# Nanobody variants against a Fusarium MADS-box protein

The site on this MADS-box domain-containing protein from Fusarium posed a problem of mixed chemistry. A helix carried nonpolar side chains among amides and lysines, and a neighbouring strand offered backbone hydrogen bonds. A binder had to cover the nonpolar surface while supplying partners for the polar groups that it shielded from water.

Target sequence: MAVVENTCVRKRDRSNENFKKKWSTLKNNGLIIHQVYNAEVYVCIRRKGEKYEFKSTNKALPLSDEEKVGVTDIIYLL

Starting nanobody (VHH) sequence: QVQLQESGGGLVQAGGSLRLSCTTSGFTFSIKVLSWFRQAPGEEREFVGAINWDNGRPDYADSVKGRFTISRDNAKNTFYLQMNSLKTEDTAVYYCAAYVFEEDYDTYFKRYWGQGTQVTVSS

This is the structural model for those sequences.
Amino acid sequence: MAVVENTCVRKRDRSNENFKKKWSTLKNNGLIIHQVYNAEVYVCIRRKGEKYEFKSTNKALPLSDEEKVGVTDIIYLL
Amino acid sequence: QVQLQESGGGLVQAGGSLRLSCTTSGFTFSIKVLSWFRQAPGEEREFVGAINWDNGRPDYADSVKGRFTISRDNAKNTFYLQMNSLKTEDTAVYYCAAYVFEEDYDTYFKRYWGQGTQVTVSS
């Protein structure tokens, strides 16, 4: 039947391009959060064996295990 | 050469309006965030507002929300700060700053500053 998407012939997998666009927007927002709220922002993404990292300043470091003890909220959906 | 040039500063009475411009040239990479800062004498440079290039959404410091508006004109490589309901506390040198990634995987933005334009609000 024509609604079976076996006809989805992709000349190019665009998932990497779309990911990079989403990542770019996230980095821009991270910088703006830093500027508006004087917060240090650290983001790390692991995808397909690669790592992507953004730091709003050189002081924006991931929390160590010891630092996590005092964290107000931990959200596992990110 | 990368250049940022602010213009539109001047003397204005309290309650008045002024529009600042930031014209960019010489960038080989797309600007990702443009921010406005200001600095009054003897004070640290203060964030005013920023615009996210990817979605055009601006965000502002609390002290200027509702009075200032950031916009862009990509055809002219120009960003604006519309300042309404000006107060004497808004007196400062205003700077634009452009943030770029030179490569997609850079971990932090490279920042370029303009020279600044003086805004003086008299009562």

Every structure and binding outcome described here came from computation, not experiment. Residues are numbered sequentially along each chain, without an antibody scheme.

In the starting model, the nanobody's CDR1, CDR2 and framework residue Phe47 met the target helix between Ser24 and Val36, while CDR3 touched both the helix and the strand around target Phe54. Each round was compared with the parent sequence, the best design up to that point.

## Round 1: Y105S and F109A

Y105S with F109A, both in CDR3, was predicted to be neutral, and the parent sequence was kept. Binder Tyr105 had rested on target Tyr52, and Phe109 on target Lys27, Asn28, Leu31 and Phe54. Serine made no lasting contact and alanine only grazed Leu31. Binder Thr107 gained packing against target Phe54, but the contacts did not fully explain the tolerance.

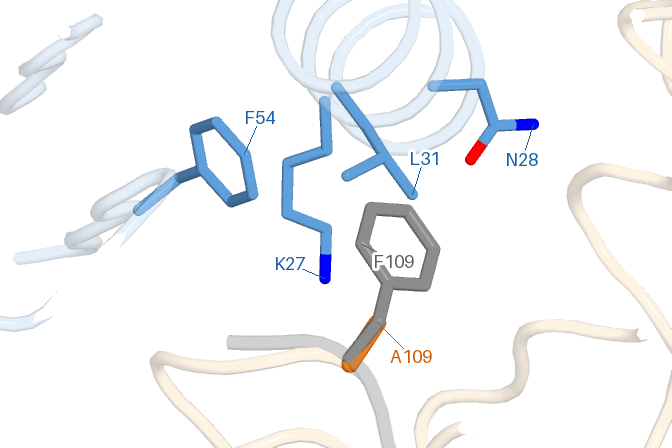
F109A, with the old side chain in gray, the new one in orange, and target Lys27, Asn28, Leu31 and Phe54 in blue. These views use one predicted model apiece and draw its polar contacts as dashes; the text follows the consensus of the predictions, so the two can differ.

## Round 2: Y99L and Y105F

The CDR3 replacements Y99L and Y105F ranked far worse, and the complex could not be modelled reliably. Binder Tyr99 had covered target Leu31 and hydrogen-bonded to Gln35, a bond that leucine cannot make. Since position 105 had accepted serine in round 1, Y99L was the likelier cause.

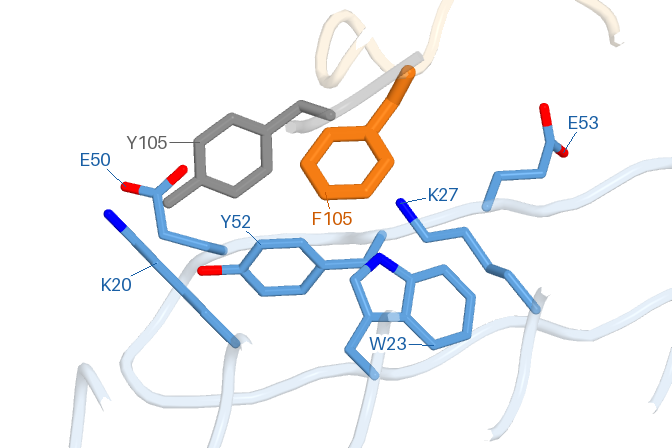
Y105F near target Trp23, Glu50 and Tyr52.

## Round 3: D54G and F109P

Combining D54G in CDR2 with F109P was predicted to be harmful. No dependable binding geometry emerged. Glycine removed the side chain through which binder Asp54 had hydrogen-bonded to target Ser24, Thr25 and Asn28, while proline may have distorted CDR3. The two effects could not be separated.

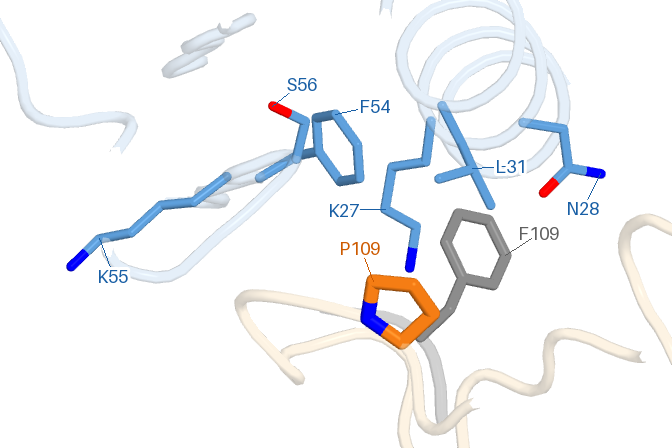
F109P beside target Lys27, Asn28, Leu31 and Phe54.

## Round 4: V33A and A50T

Computed binding went down sharply with V33A in CDR1 and A50T in CDR2, leaving the nanobody's placement uncertain. Binder Val33 had lain against target Asn28, Leu31 and Ile32, and Ala50 against Ile32. Shrinking one side chain while enlarging the other may have spoiled a close fit over the helix's nonpolar patch.

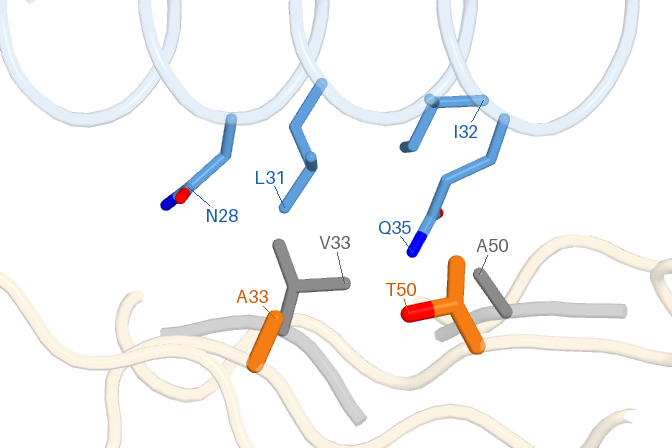
V33A and A50T facing target Asn28, Leu31, Ile32 and Gln35.

## Round 5: T107G and F109A

T107G and F109A in CDR3 were predicted to be strongly deleterious, with no well-defined complex. Binder Thr107 had packed against target Glu53 and formed a backbone-to-backbone hydrogen bond with Lys55. Glycine can make that bond, but its flexibility may have loosened the pairing. The tolerance of F109A in round 1 pointed toward T107G or the combination.

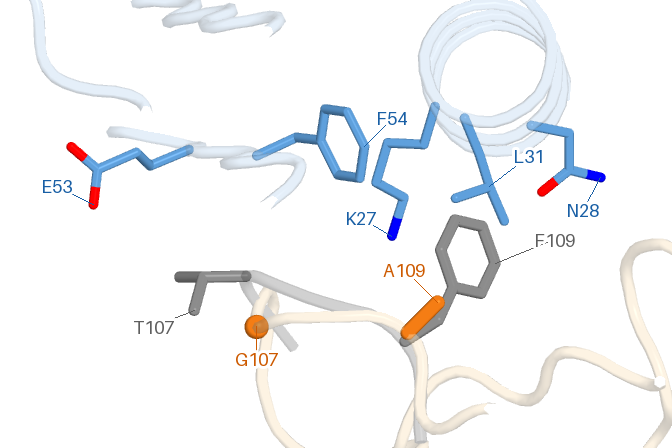
T107G and F109A with target Lys27, Leu31, Glu53 and Phe54.

## Round 6: I51L and F109L

The variant carrying I51L in CDR2 and F109L ranked worse and could not be placed with confidence. Binder Ile51 had only brushed target Ile32, so any effect there was probably through loop support. Branched leucine may also have fitted poorly where the flat ring of binder Phe109 had been.

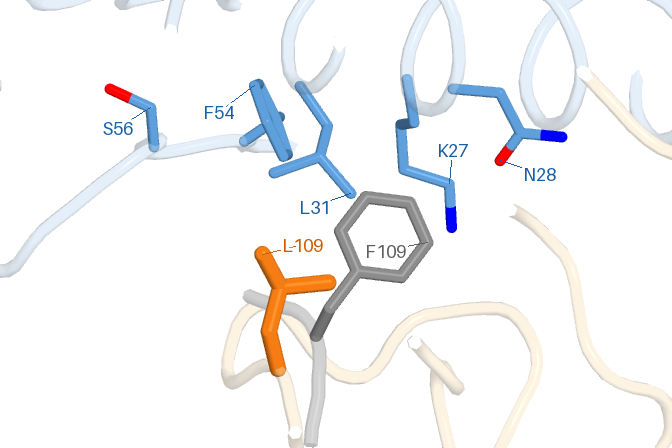
F109L among target Lys27, Asn28, Leu31 and Phe54.

## Round 7: N52Y and F109Y

With N52Y in CDR2 and F109Y, computed binding fell steeply, and the model settled on no reliable arrangement. Binder Asn52 had hydrogen-bonded to target Asn28 and Asn29, and a bulky ring plausibly could not reproduce that compact amide network. Position 109 gained only a hydroxyl, although this pair alone could not assign the loss.

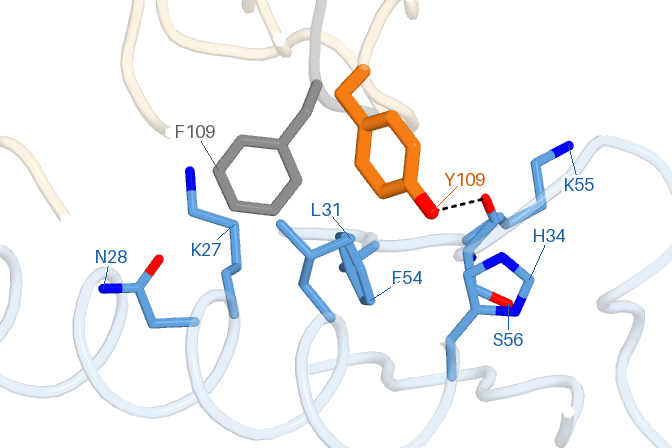
F109Y with target Lys27, Asn28, Leu31, His34 and Phe54.

## Round 8: E103S and F109Y

E103S and F109Y, both in CDR3, ranked far better and were carried forward in the parent sequence. Binder Tyr109 kept the ring's packing against target Lys27, Leu31 and Phe54, and added hydrogen bonds to the Asn28 side chain and the backbone of Lys27 and Asn28. Position 103 had no persistent target contact before or after.

The new hydroxyl was therefore the most plausible source of the gain, though a contribution from E103S could not be excluded. The result also implicated N52Y in round 7. Elsewhere, binder Tyr105 gained packing against target Glu50, and Thr107 against target Phe54.

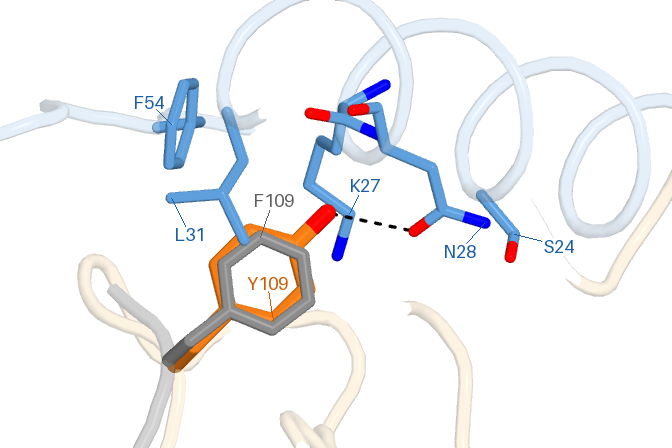
F109Y alongside target Ser24, Lys27, Asn28, Leu31 and Phe54.

## Round 9: Y105L and Y108R

The CDR3 pair Y105L and Y108R was predicted to be very harmful. Binder Tyr105 had engaged target Glu50 and Tyr52, and Tyr108 had lain across target Lys55, Thr57 and Asn58. Neither new residue held a contact, and binder Asp104 lost its salt bridge to target Lys20. Arginine may have been repelled by Lys55.

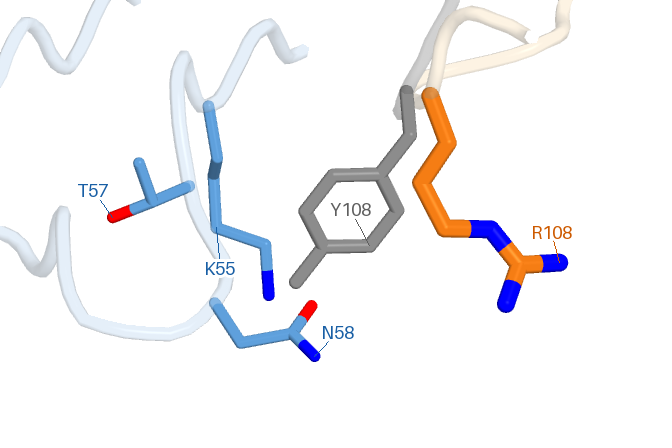
Y108R near target Lys55, Thr57 and Asn58.

## Round 10: V33L and Y109D

V33L together with Y109D ranked far worse and yielded no trustworthy complex. Aspartate removed the ring between target Leu31 and Phe54 and introduced a charge that would be costly to bury there. Leucine at binder position 33 may also have crowded the helix.

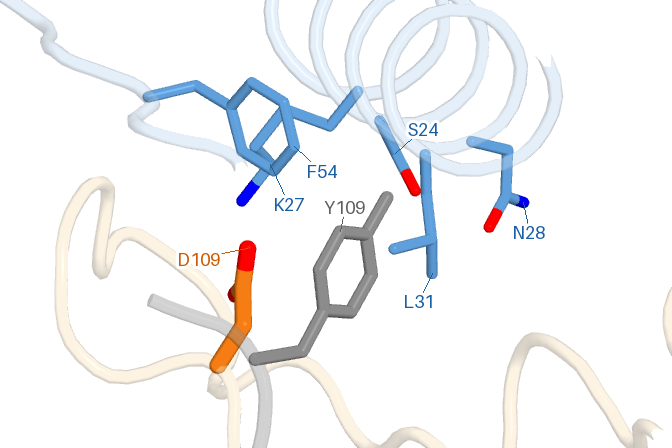
Y109D with target Lys27, Asn28, Leu31 and Phe54.

## Round 11: T107L and Y109R

A large drop in computed binding followed T107L and Y109R, and the new contacts could not be established. Flexible, charged arginine was probably a poor substitute for the ring and hydroxyl of binder Tyr109. Leucine also lacked threonine's β-branching, which may have kept CDR3 extended along the target strand.

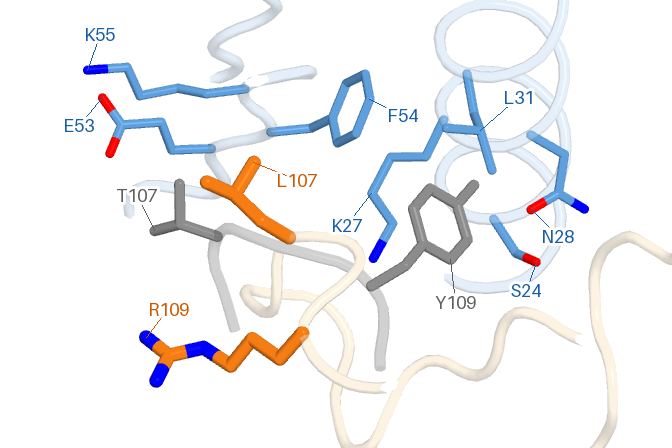
T107L and Y109R laid onto the earlier design's pose, with target Lys27, Asn28, Glu53, Phe54 and Lys55.

## Round 12: I51W and Y108V

I51W and Y108V were predicted to be deleterious. Binder Val108 still touched target Lys55, Thr57 and Asn58, whereas Trp51 made no stable contact. Binder Asp54 lost a hydrogen bond to target Thr25, and Asp104 its salt bridge to target Lys20. Tryptophan may have shifted the loops, or valine may have covered its patch less fully than tyrosine.

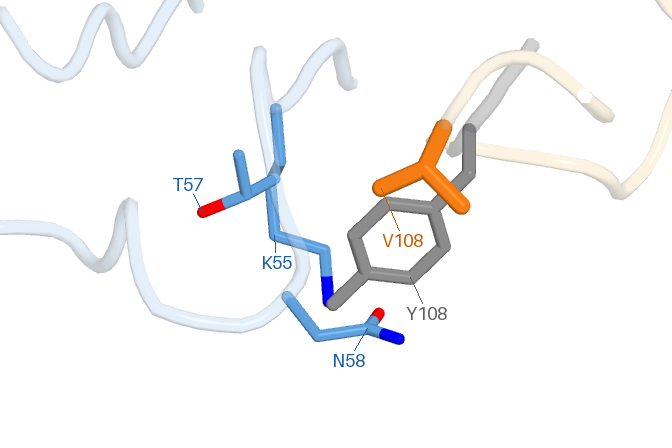
Y108V beside target Lys55, Thr57 and Asn58.

## Round 13: F101Y and Y105N

Computed binding went down with F101Y and Y105N in CDR3. Binder Tyr101 stayed against target Lys27 and added a hydrogen bond to Ser24, and backbone hydrogen bonds appeared elsewhere. Binder Asn105, however, lost target Glu50 and only skimmed Lys51 and Tyr52. The added bonds may not have repaid the lost packing or the cost of removing water from polar groups.

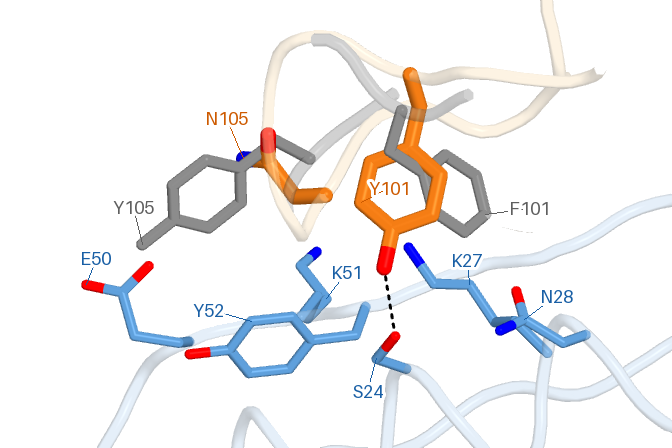
F101Y and Y105N with target Ser24, Lys27, Glu50 and Tyr52.

## Round 14: D54L and Y99N

D54L with Y99N ranked far worse, without a credible bound model. Leucine gave up the hydrogen bonds of binder Asp54, and asparagine was probably too short to span target Leu31 and Gln35 as Tyr99 had. The parallel with round 2 suggested a need for that tyrosine.

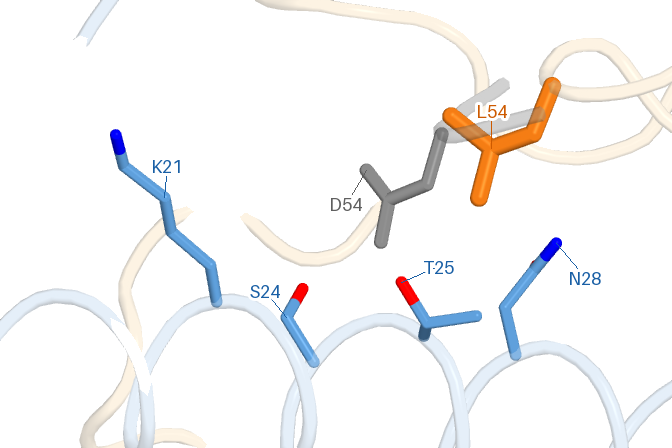
D54L near target Lys21, Ser24, Thr25 and Asn28.

## Round 15: D54Y and T107R

The replacements D54Y and T107R were predicted to be severely harmful, and the binding mode was unresolved. Arginine in place of binder Thr107 might have paired with target Glu53, but it also brought a long, positive side chain near Lys55. That change, or the bulk of binder Tyr54 against the helix, could have disrupted the fit.

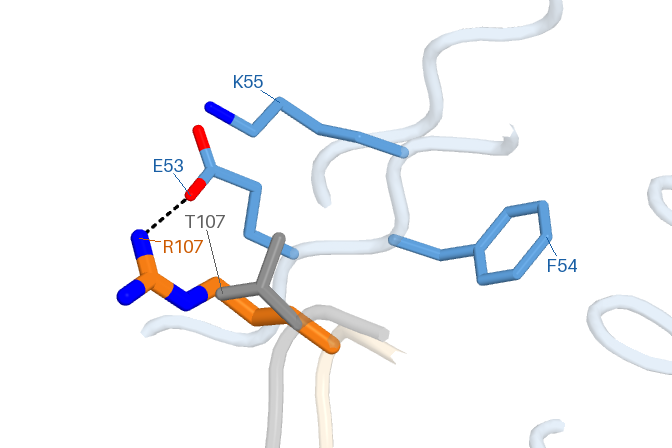
T107R next to target Glu53, Phe54 and Lys55.

## Round 16: K32D and D54I

Computed binding went up with K32D in CDR1 and D54I in CDR2, and both entered the parent sequence. Binder Lys32 had offered only a backbone hydrogen bond to target Asn28. Asp32 kept it, packed against Asn28 and formed a salt bridge with target Lys27. Binder Ile54 exchanged aspartate's hydrogen bonds for packing against target Ser24.

Nearby, binder Asn52 gained a bond to the backbone of target Thr25, while binder Tyr105 lost its hold on target Glu50. The charge reversal was a plausible source of the gain, but neither replacement was tested alone. The Asp54 bonds were dispensable in this setting, which shifted suspicion toward the partner replacements in rounds 3, 14 and 15.

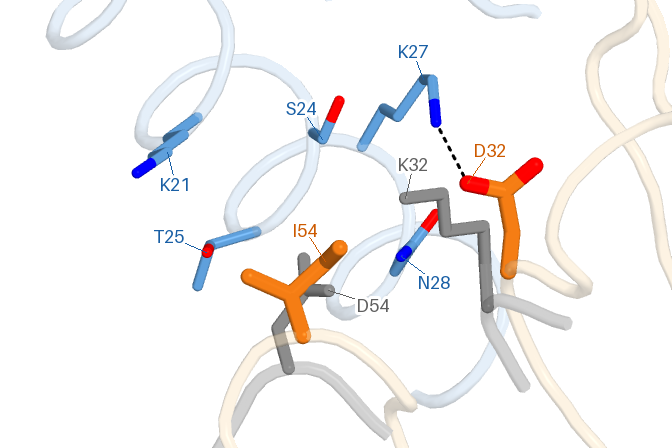
K32D and D54I with target Ser24, Thr25, Lys27 and Asn28.

## Round 17: T107G and Y109L

T107G plus Y109L ranked far worse and gave no reliable placement. Glycine removed the side chain with which binder Thr107 had engaged target Glu53 and Lys55, and leucine could not supply tyrosine's hydrogen bonds to target Lys27 and Asn28. CDR3 probably lost support on the strand and the helix together.

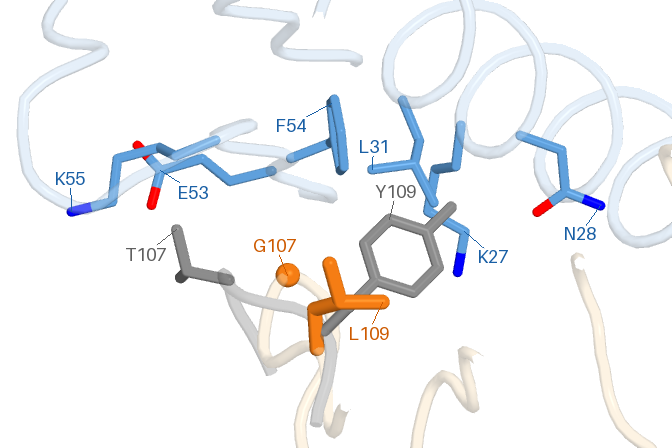
T107G and Y109L with target Lys27, Asn28, Glu53, Phe54 and Lys55.

## Round 18: D59I and F101D

D59I in CDR2 and F101D in CDR3 were predicted to be highly deleterious, leaving the complex ill-defined. Binder Asp59 had rested against target Ile32, and Phe101 against target Lys27 and Phe54. Isoleucine seemed chemically compatible with Ile32, so exchanging the ring for a charge was the more likely liability, despite the nearby lysine.

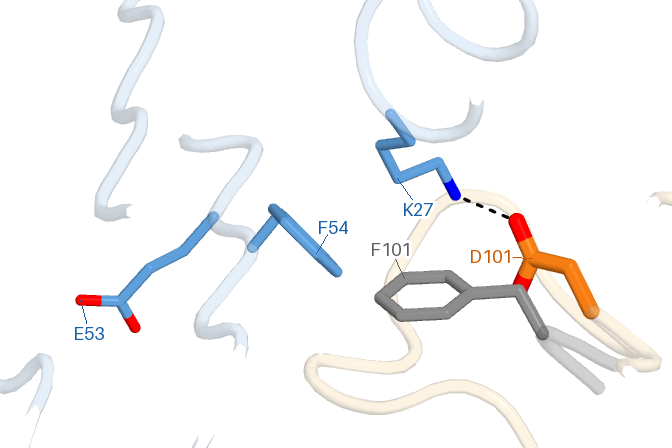
F101D beside target Lys27, Glu53 and Phe54.

## Round 19: I51W and Y108H

Pairing I51W with Y108H lowered computed binding. Binder His108 kept contact with target Lys55 and Thr57 and hydrogen-bonded to Asn58, while Trp51 again found no steady partner. Binder Asp32 lost its salt bridge to target Lys27, and Ala50 its packing against target Ile32. As in round 12, these indirect losses suggested that tryptophan disturbed the loops.

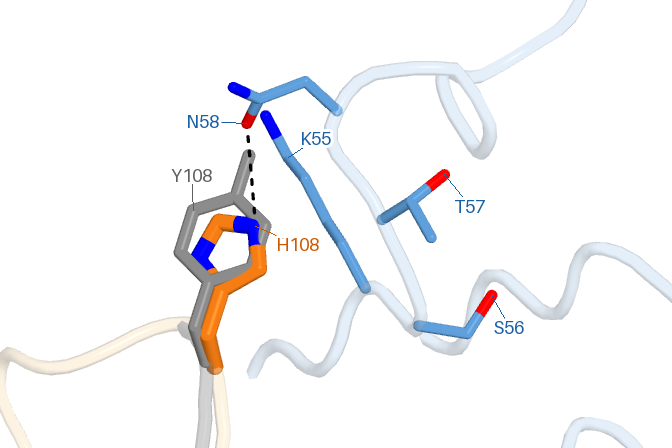
Y108H near target Lys55, Thr57 and Asn58.

## The final design

The best design was that of round 16, carrying K32D, D54I, E103S and F109Y. It ranked far better than the start, and its interface was predicted with moderate confidence.

Final sequence: QVQLQESGGGLVQAGGSLRLSCTTSGFTFSIDVLSWFRQAPGEEREFVGAINWINGRPDYADSVKGRFTISRDNAKNTFYLQMNSLKTEDTAVYYCAAYVFESDYDTYYKRYWGQGTQVTVSS

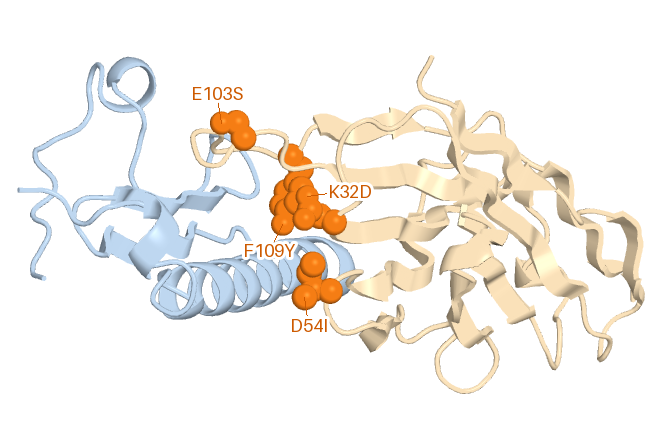
The final complex, with the target in pale blue, the binder in pale orange and the side chains that differ from the start as orange spheres.

## What the predictions favored

On the target helix, the predictions favored packing combined with well-placed polar groups. Binder position 109 was best served by tyrosine, with its ring against target Leu31 and Phe54 and hydrogen bonds to Lys27 and Asn28. The preferred design also had an acid at binder position 32 facing target Lys27, a compact amide at 52, tyrosine at 99 reaching target Gln35, and phenylalanine at 101. Small nonpolar residues at 33 and 50 covered target Ile32, and position 54 accepted isoleucine alongside K32D.

Along the target strand and the loop after it, the predictions favored threonine at binder position 107, paired with the Lys55 backbone, and tyrosine at 108. Replacements to avoid included charged residues at 101 or 109, arginine at 108, glycine or long side chains at 107, bulky rings at 51 or 52, a change of size at 33, and loss of Tyr99. Because replacements always came in pairs, each single-position preference remained an inference.